# Reading the interface of a minibinder against a DUF177 protein

Target, a bacterial DUF177 domain-containing protein: MNLPRHPLRVNVGFLLNAPVGYSRDIHFEFPLVQLEGDFLVSEFNGLLRVSRTPQGILSQCDFQGYTEVECVRCLSPFPQFVHTVFSELYAFNRRSLTESNLLFPENGYLELESLVREYLILEIPISPVCRPDCKGLCPVCGENLNLRLCEHSILPSQV

Starting minibinder, 63 residues: PSREEMVLAAAREFIAQHPEPPPDFSRDLRAFIRERGFSKEFIAFAPDEINDLEAAYLNAALQ

Structure prediction before any mutation:
């Protein structure tokens, strides 16, 4: 299956002719998407609401999916759920810029891939764990204790 | 026709059947295409041209 080339590129030029307060909802649904660089997200689902304001185009985002990370306890790869909700203003001019420093692009296309990637990456736990009861690795031999017990995990402590 | 061309044709048909813009074009378009037997994976190949079709359609409705 080929990945979408521009999965979060949206033509919002129609908002330039819209009255202030006009908004539209845009849904995104991809089995697998690449959001910039090597950041892959599976079961990607997103809702974008774009709104005309006097200062620019407001984007309100609710995006989620799964990204592969490494469990810190057993080192196995697993799908980590990530979910972000945020708003960003694409200002019509520099006087209206927010701290995000986003200008409304001259061609009328929003390209959300970089922005959504940054927000989703922030939702990855610093210490991801594949399951709450992960047994981790044997400190002696490195065996994944979720898959099998090794003789080291049974050995009694010696003084 | 390519899978991309088939999705584009479905998008144009959907627009032709809806003289007024639905509240959520992208969701309704995906449901429309899925009802025609296309898989979720196939729909994910929707091209940039569908985005442009939606924008033109909404712009015309605002005139």
């Amino acid at each position: 299956m080929n990945l979408p080339r521009h999965p979060l590129r949206v033509n919002v030029g129609f908002l330039l002719n819209a009255p202030v307060g006009y908004s539209r909802d845009i849904h995104f649904e991809f089995p697998l998407v690449q959001l910039e660089g090597d950041f892959l997200v599976s079961e990607f689902n997103g809702l974008l609401r774009v709104s005309r304001t006097p200062q620019g185009i407001l984007s309100q985002c609710d995006f989620q999916g799964y990204t592969e990370v490494e469990c810190v306890r057993c080192l196995s790869p697993f799908p980590q759920f990530v979910h972000t909700v945020f708003s960003e203003l694409y200002a019509f001019n520099r006087r209206s810029l927010t701290e995000s420093n986003l200008l409304f692009p001259e061609n009328g296309y929003l390209e959300l891939e970089s922005l959504v990637r940054e927000y989703l990456i922030l939702e990855i736990p610093i210490s991801p764990v594949c399951r709450p009861d992960c047994k981790g690795l044997c400190p002696v031999c490195g065996e994944n204790l979720n898959l099998r017990l090794c003789e080291h995990s049974i050995l009694p402590s010696q003084v | 026709p390519s899978r991309e061309e088939m999705v584009l044709a479905a998008a144009r048909e959907f627009i032709a059947q809806h003289p007024e813009p639905p509240p959520d074009f992208s969701r309704d378009l995906r449901a429309f295409i899925r009802e025609r037997g296309f898989s979720k994976e196939f729909i994910a190949f929707a091209p940039d041209e569908i985005n442009d079709l939606e924008a033109a359609y909404l712009n015309a409705a605002l005139q």

The site spans several target strands, nearby loops and a helix bearing Phe14 and Asn17. A binder loop and helix 2 follow the target strand from Arg24 to Glu29, while binder helix 3 reaches from the target's Pro31 past Asn11 and Tyr109 to Phe14. All structures here are computed, so every effect on binding is a prediction rather than a measurement.

Each variant changes binder residues in the incumbent, the best design so far, and is compared with it.

## Helix 3 and the binder loop

Q: Pro47, in helix 3, makes no steady target contact. Would the Pro47Asn variant be predicted to bind better or worse than the start?

A: Far better, and it becomes the incumbent. Asn47 rests against target Phe30, although binder Asn51 loses its packing against target Asn11 and binder Asp52 its hydrogen bond there. Proline lacks a backbone NH and strains helices, so removing it may matter as much as the new contact.

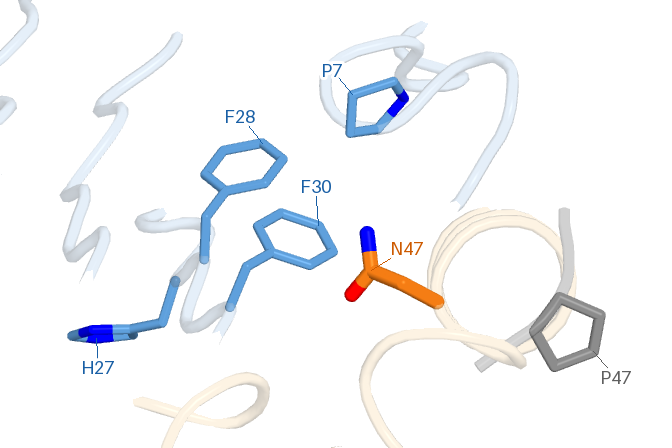
Pro47Asn with the old binder laid onto the new pose, showing the old side chain in gray, the new in orange, and target Pro7, His27, Phe28 and Phe30 in blue. In every panel, a dashed line is a polar contact in that particular model; the text counts only contacts that most of the models share.

Q: Binder Asp52 touches and hydrogen-bonds to target Tyr109, while binder Leu58 lies against target Phe14 and Arg24. Does combining Asp52Ile and Leu58Asp lose or gain affinity?

A: It loses a great deal of predicted affinity, and the incumbent stays. The variant cannot be placed reliably on the target. Removing a hydrogen bond and putting charge against an aromatic ring could both hurt, but this pair cannot separate them.

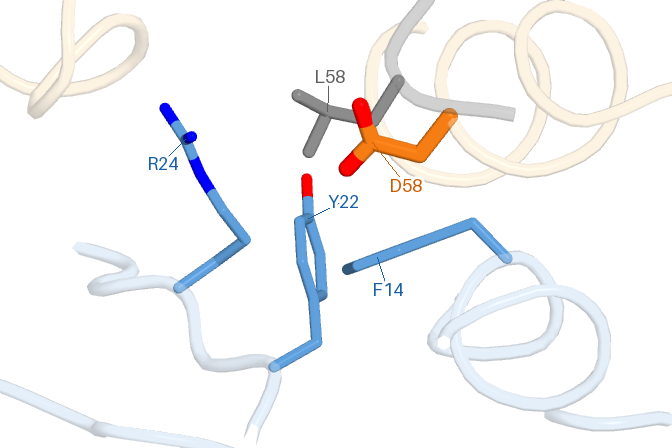
Leu58Asp, laid onto the earlier design's pose, near target Phe14, Tyr22 and Arg24.

Q: Binder Asp24 hydrogen-bonds to target His27 and sits near the like-charged target Asp25; binder Leu58 meets target Phe14 and Arg24. What do Asp24Lys and Leu58Tyr together do to affinity?

A: They leave predicted affinity about unchanged and are not kept. Lys24 has no steady contact, while Tyr58 retains both of leucine's partners. Binder Pro21 now touches target Arg24, and binder Asp52 regains its bond to target Asn11. Position 58 appears to accept another large side chain that can pack.

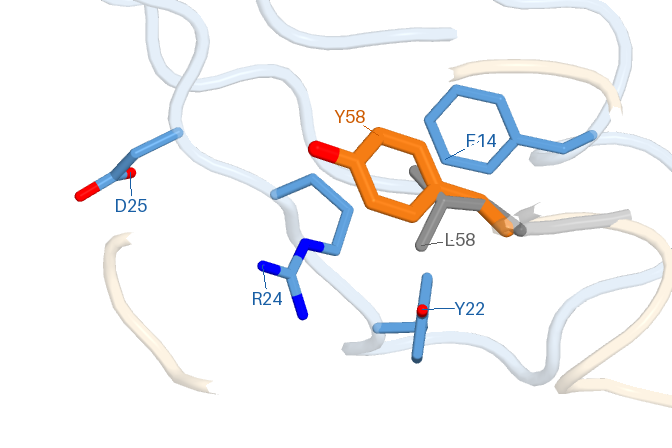
Leu58Tyr beside target Phe14, Tyr22, Arg24 and Asp25.

Q: Binder Asn59 leans on target Phe14 and hydrogen-bonds to target Asn17. Which word fits the Asn59Glu variant's predicted binding: stronger or weaker?

A: Neither; it is about equal, so Asn59 stays. Glu59 keeps the Phe14 contact without the hydrogen bond, suggesting that this bond contributes little.

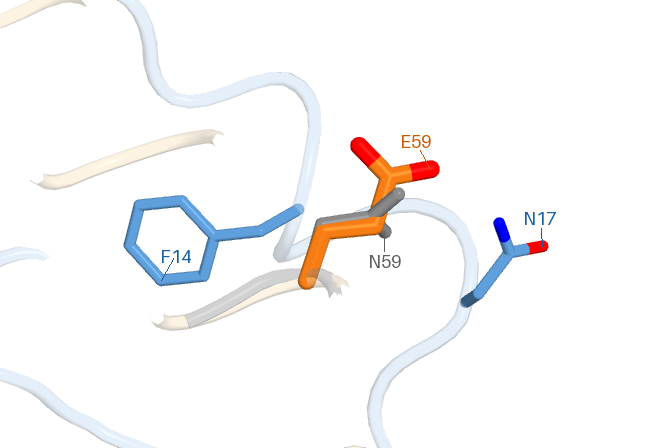
Asn59Glu with target Phe14 and Asn17.

## Helices 2 and 3 along the target's strands

Q: Arg30, in binder helix 2, only grazes target His27. Would Arg30Glu bind better or worse than the incumbent?

A: Far worse, by prediction, and it is dropped. Glu30 lies near the negative charge of target Glu29. Repulsion is the likely cost, even though hydrogen bonds appear elsewhere to the target's His27, Asn11 and Pro7 backbone, and binder Asp24 no longer crowds target Asp25. A residue with little direct contact can still matter.

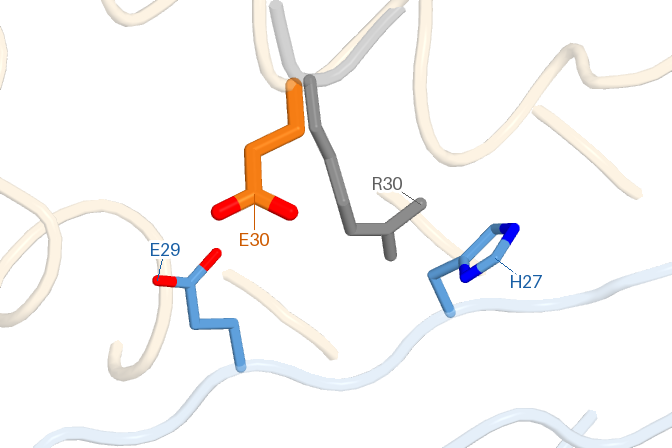
Arg30Glu near target His27 and Glu29.

Q: In helix 3, Asn47 touches target Phe30 and Ala55 touches target Asn11. Does the variant with Asn47Tyr and Ala55Val lose or gain affinity?

A: It is predicted to lose heavily, and neither change is kept. Tyr47 meets target Phe28 instead of Phe30, Val55 reaches target Phe14 as well as Asn11, and binder Asp52 stops packing against target Tyr109. Added bulk may unseat the helix, though either change could be responsible.

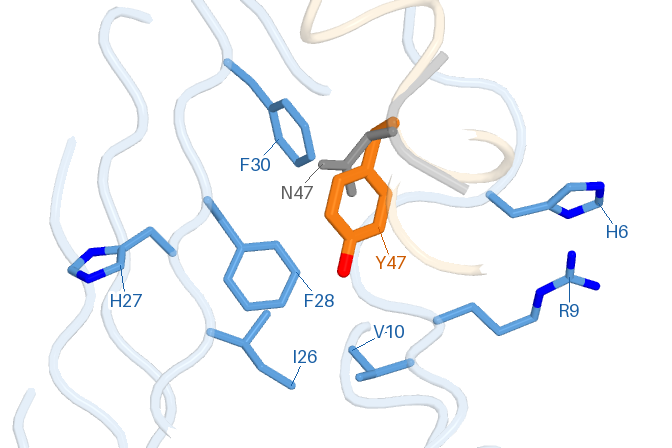
Asn47Tyr among target residues including Ile26, Phe28 and Phe30.

Q: Phe25, in binder helix 2, just brushes target Arg24. What does Phe25Tyr do to affinity?

A: It raises predicted affinity, giving a new incumbent. Tyr25 settles against Arg24, binder Asp52 recovers its hydrogen bond to target Asn11, and binder Asp24 is no longer close to target Asp25. The gain could come from local packing or from a small adjustment across the interface.

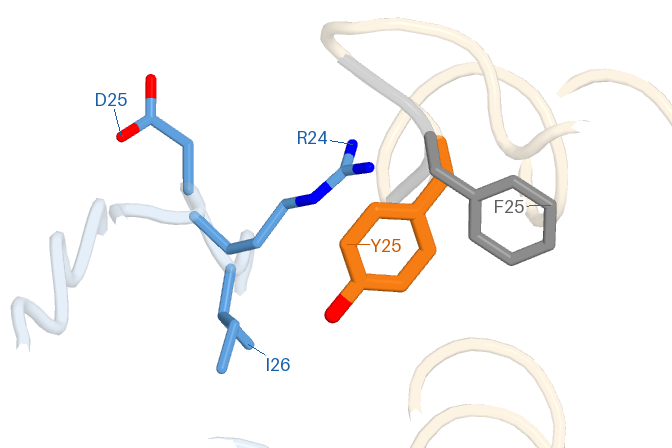
Phe25Tyr alongside target Arg24, Asp25 and Ile26.

Q: Binder Asn51, in helix 3, contacts target Val10 and hydrogen-bonds to the backbone of target Asn11. Is binding expected to be stronger or weaker with Asn51Gln?

A: About equal, and Asn51 remains. Gln51 makes the same contacts, so the site seems to have room for a longer amide.

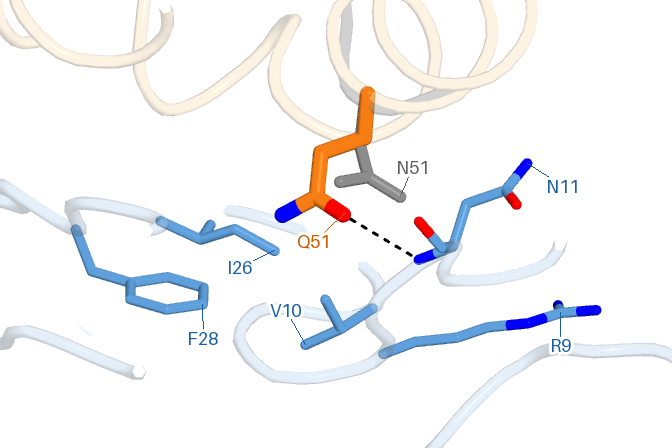
Asn51Gln with target residues including Arg9, Val10 and Asn11.

Q: Binder Ser26, in helix 2, touches target Ile26 and hydrogen-bonds to the target's His27 backbone; binder Glu41, in helix 3, rests on target Pro31. Would Ser26Asn with Glu41Lys bind better or worse?

A: Worse in the prediction, so the incumbent holds. Asn26 keeps serine's contacts and adds packing against His27, but Lys41 has no steady partner. Binder Lys40 loses its packing against target Glu29 and Pro31, binder Phe45 leaves target Asn2, and binder Asp24 again nears target Asp25. Despite some new contacts elsewhere, the start of helix 3 may be loosened; neither change is tested alone.

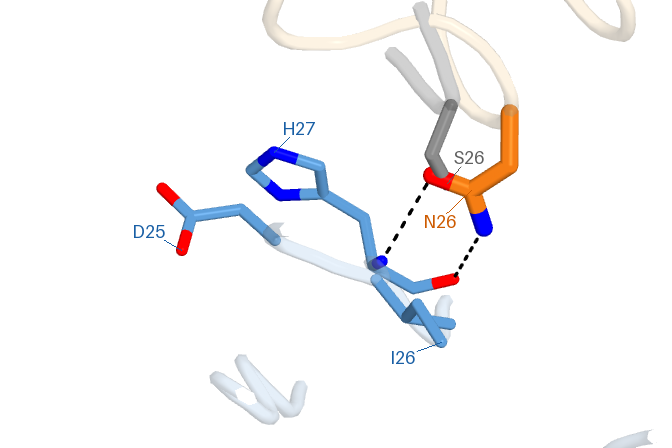
Ser26Asn next to target Asp25, Ile26 and His27.

## The middle and end of helix 3, and helix 1

Q: Binder Asp48 touches target His6 and forms a salt bridge with target Arg9. Does Asp48Gln lose or gain affinity?

A: Neither gain nor loss is predicted, and Asp48 stays. Gln48 only skims both partners. The salt bridge seems dispensable, perhaps because water competes well for these charges.

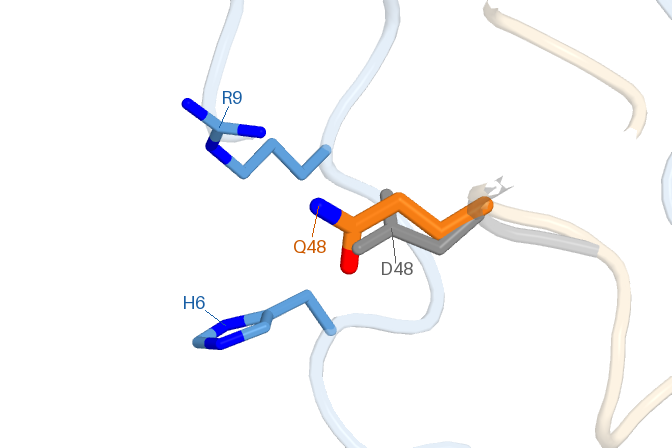
Asp48Gln with target His6 and Arg9.

Q: Binder Asp52 now hydrogen-bonds to target Asn11 and Tyr109 and also lies against that tyrosine. What does Asp52Ile alone do to affinity?

A: It lowers predicted affinity sharply and is discarded. Ile52 scarcely reaches Tyr109, and its hydrocarbon side chain can make neither hydrogen bond, which probably explains the loss. This change could account for the earlier result with Leu58Asp, though that does not show Leu58Asp to be harmless.

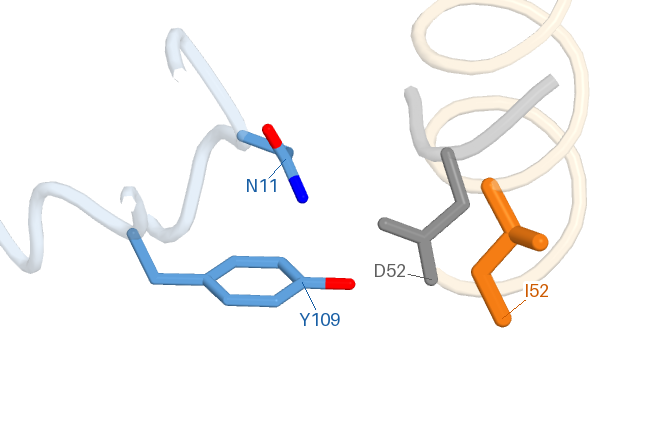
Asp52Ile facing target Asn11 and Tyr109.

Q: Binder Leu8, in helix 1, has no steady target contact, while binder Leu58 sits against target Phe14 and Arg24. Is modelled binding stronger or weaker with Leu8Phe and Leu58Glu?

A: Much weaker, and the incumbent stands. No dependable bound arrangement emerges. Both variants with an acid at position 58 behave this way, hinting that negative charge suits the Phe14 patch poorly. Each has a second change, however, and Phe8 might disturb the binder's own fold.

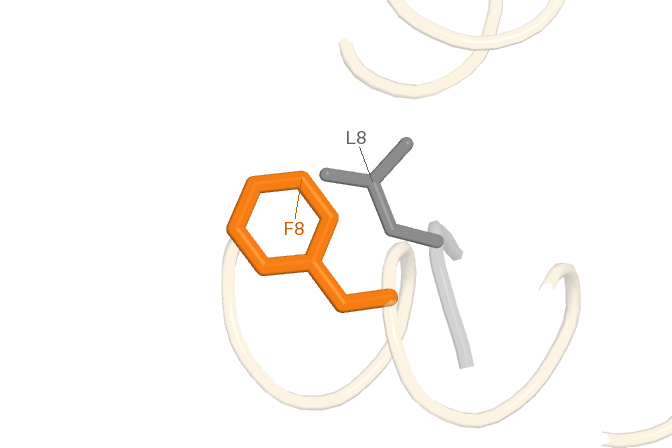
Leu8Phe, laid onto the earlier design's pose, with no target residue close enough to draw.

## Across the site, from the binder loop to helix 3

Q: Binder Tyr25 packs against target Arg24, and binder Phe42, in helix 3, has no steady target contact. Would Tyr25Leu with Phe42Glu bind better or worse than the incumbent?

A: Better, as modelled, and both changes carry forward. Leu25 hardly reaches Arg24, and Glu42 finds no steady partner. Binder Pro23 gains a backbone hydrogen bond to target Arg24 and binder Phe45 touches target Arg5, although binder Asp24 is again near target Asp25. The changed residues' own contacts do not explain the gain, and neither change can claim it alone. Packing between position 25 and Arg24 is apparently optional.

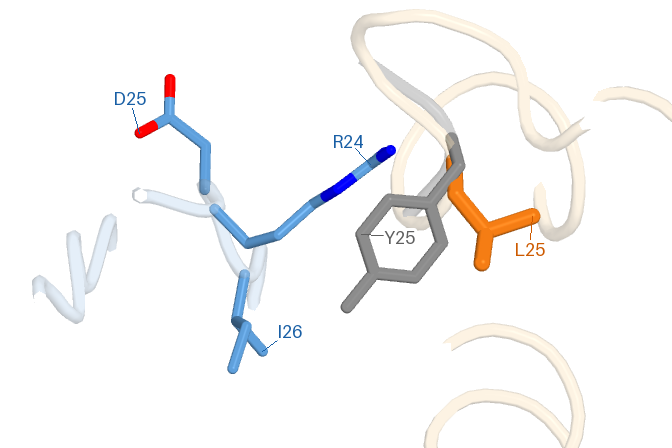
Tyr25Leu beside target Arg24, Asp25 and Ile26.

Q: Binder Asn59 still touches target Phe14 and hydrogen-bonds to target Asn17. Does Asn59Phe lose or gain affinity?

A: Predicted affinity stays about level, and the change is not adopted. Phe59 lies against both residues without the hydrogen bond. With amide, acid and aromatic side chains faring alike, this position looks permissive.

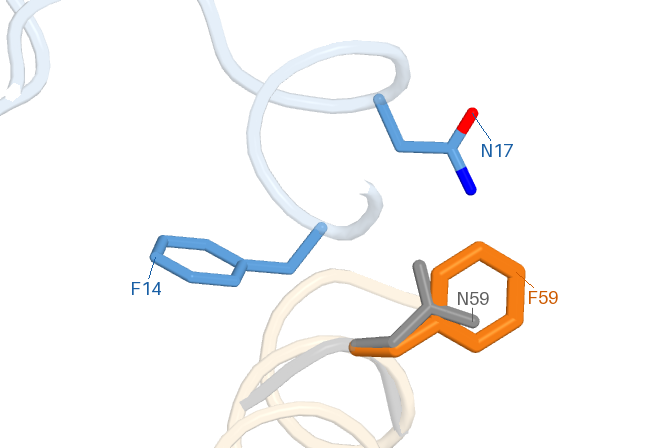
Asn59Phe near target Phe14 and Asn17.

Q: Binder Asn47 contacts target Phe30, and binder Asp48 now contacts just target His6. What do Asn47Phe and Asp48Ser do to affinity?

A: They leave computed affinity about where it is, so the incumbent remains. Phe47 spreads across target Ile26, Phe28 and Phe30, and Ser48 hydrogen-bonds to the His6 backbone. Broader hydrophobic contact brings no net gain in this pair. A ring can evidently fit at position 47, so ring bulk alone is unlikely to explain the result of Asn47Tyr with Ala55Val.

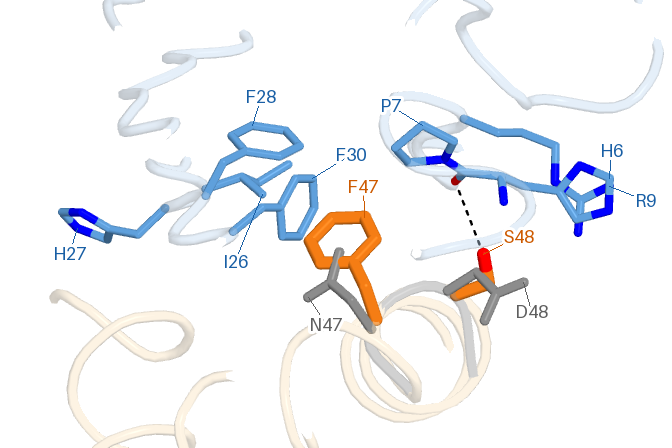
Asn47Phe and Asp48Ser with target residues including His6, Ile26, Phe28 and Phe30.

Q: Pro22, in the binder loop, makes a backbone hydrogen bond to target Arg24, while binder Asp52 bonds to target Asn11 and Tyr109. Which describes binding with Pro22Gln and Asp52Tyr: stronger or weaker?

A: Weaker, by prediction, and neither is kept. Gln22 preserves the backbone bond, but neighbouring Pro23 loses its own to Arg24, and Tyr52 makes only glancing contact with Asn11 and Tyr109. Losing the aspartate's hydrogen bonds is a plausible cause, consistent with Asp52Ile, though the loop change may contribute.

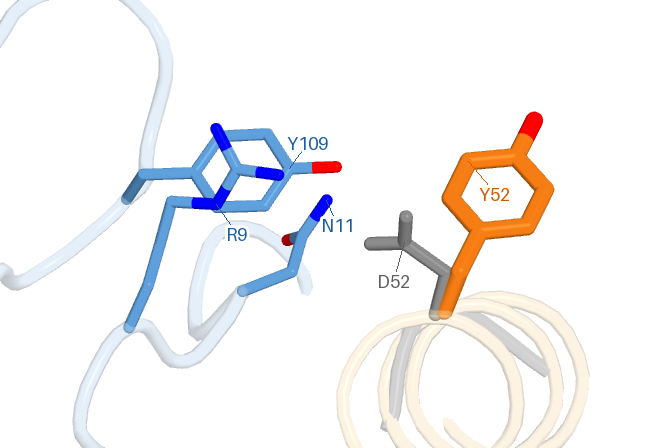
Asp52Tyr near target Arg9, Asn11 and Tyr109.

## What this target wants from a binder

The best design overall carries Pro47Asn, Phe25Leu (by way of tyrosine) and Phe42Glu. It is predicted to bind far better than the start, with a confidently modelled interface.

Final sequence: PSREEMVLAAAREFIAQHPEPPPDLSRDLRAFIRERGFSKEEIAFANDEINDLEAAYLNAALQ

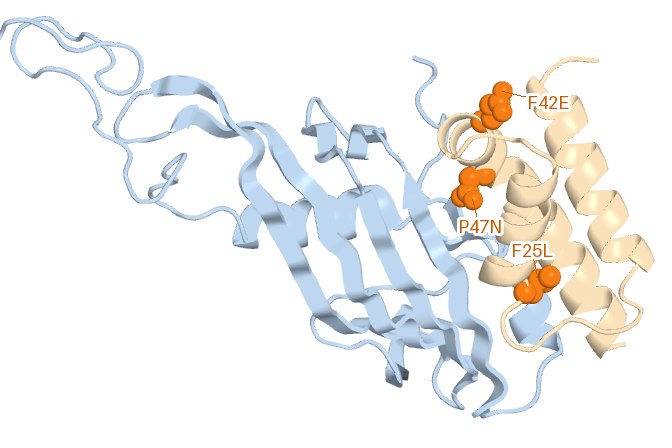
The whole final complex, with the target pale blue, the binder pale orange and the side chains that differ from the start as orange spheres.

The predictions favor a helix 3 that offers Asp52 for hydrogen bonds to target Asn11 and Tyr109, and a large uncharged side chain, such as Leu58, against target Phe14 and Arg24. Binder Leu62, never varied, extends that packing to target Ala18 and Tyr22. Position 47 favors asparagine over proline beside target Phe30, and either amide at 51 reaches the target's Asn11 backbone. Alanine is the cautious choice at 55, while 48 and 59 tolerate varied chemistry.

Along the target strand, the favored design keeps backbone bonds from its loop to target Arg24, Ser26 bonded to target His27, and Lys40 paired with target Glu29. Binder Leu25 and Glu42 are favored as a pair, despite making little direct contact.

The clearest things to avoid in the binder are proline at 47, isoleucine at 52 and glutamate at 30. Acids at 58, tyrosine at 52, Tyr47 with Val55, and Asn26 with Lys41 are also disfavored, although that evidence comes only from paired changes.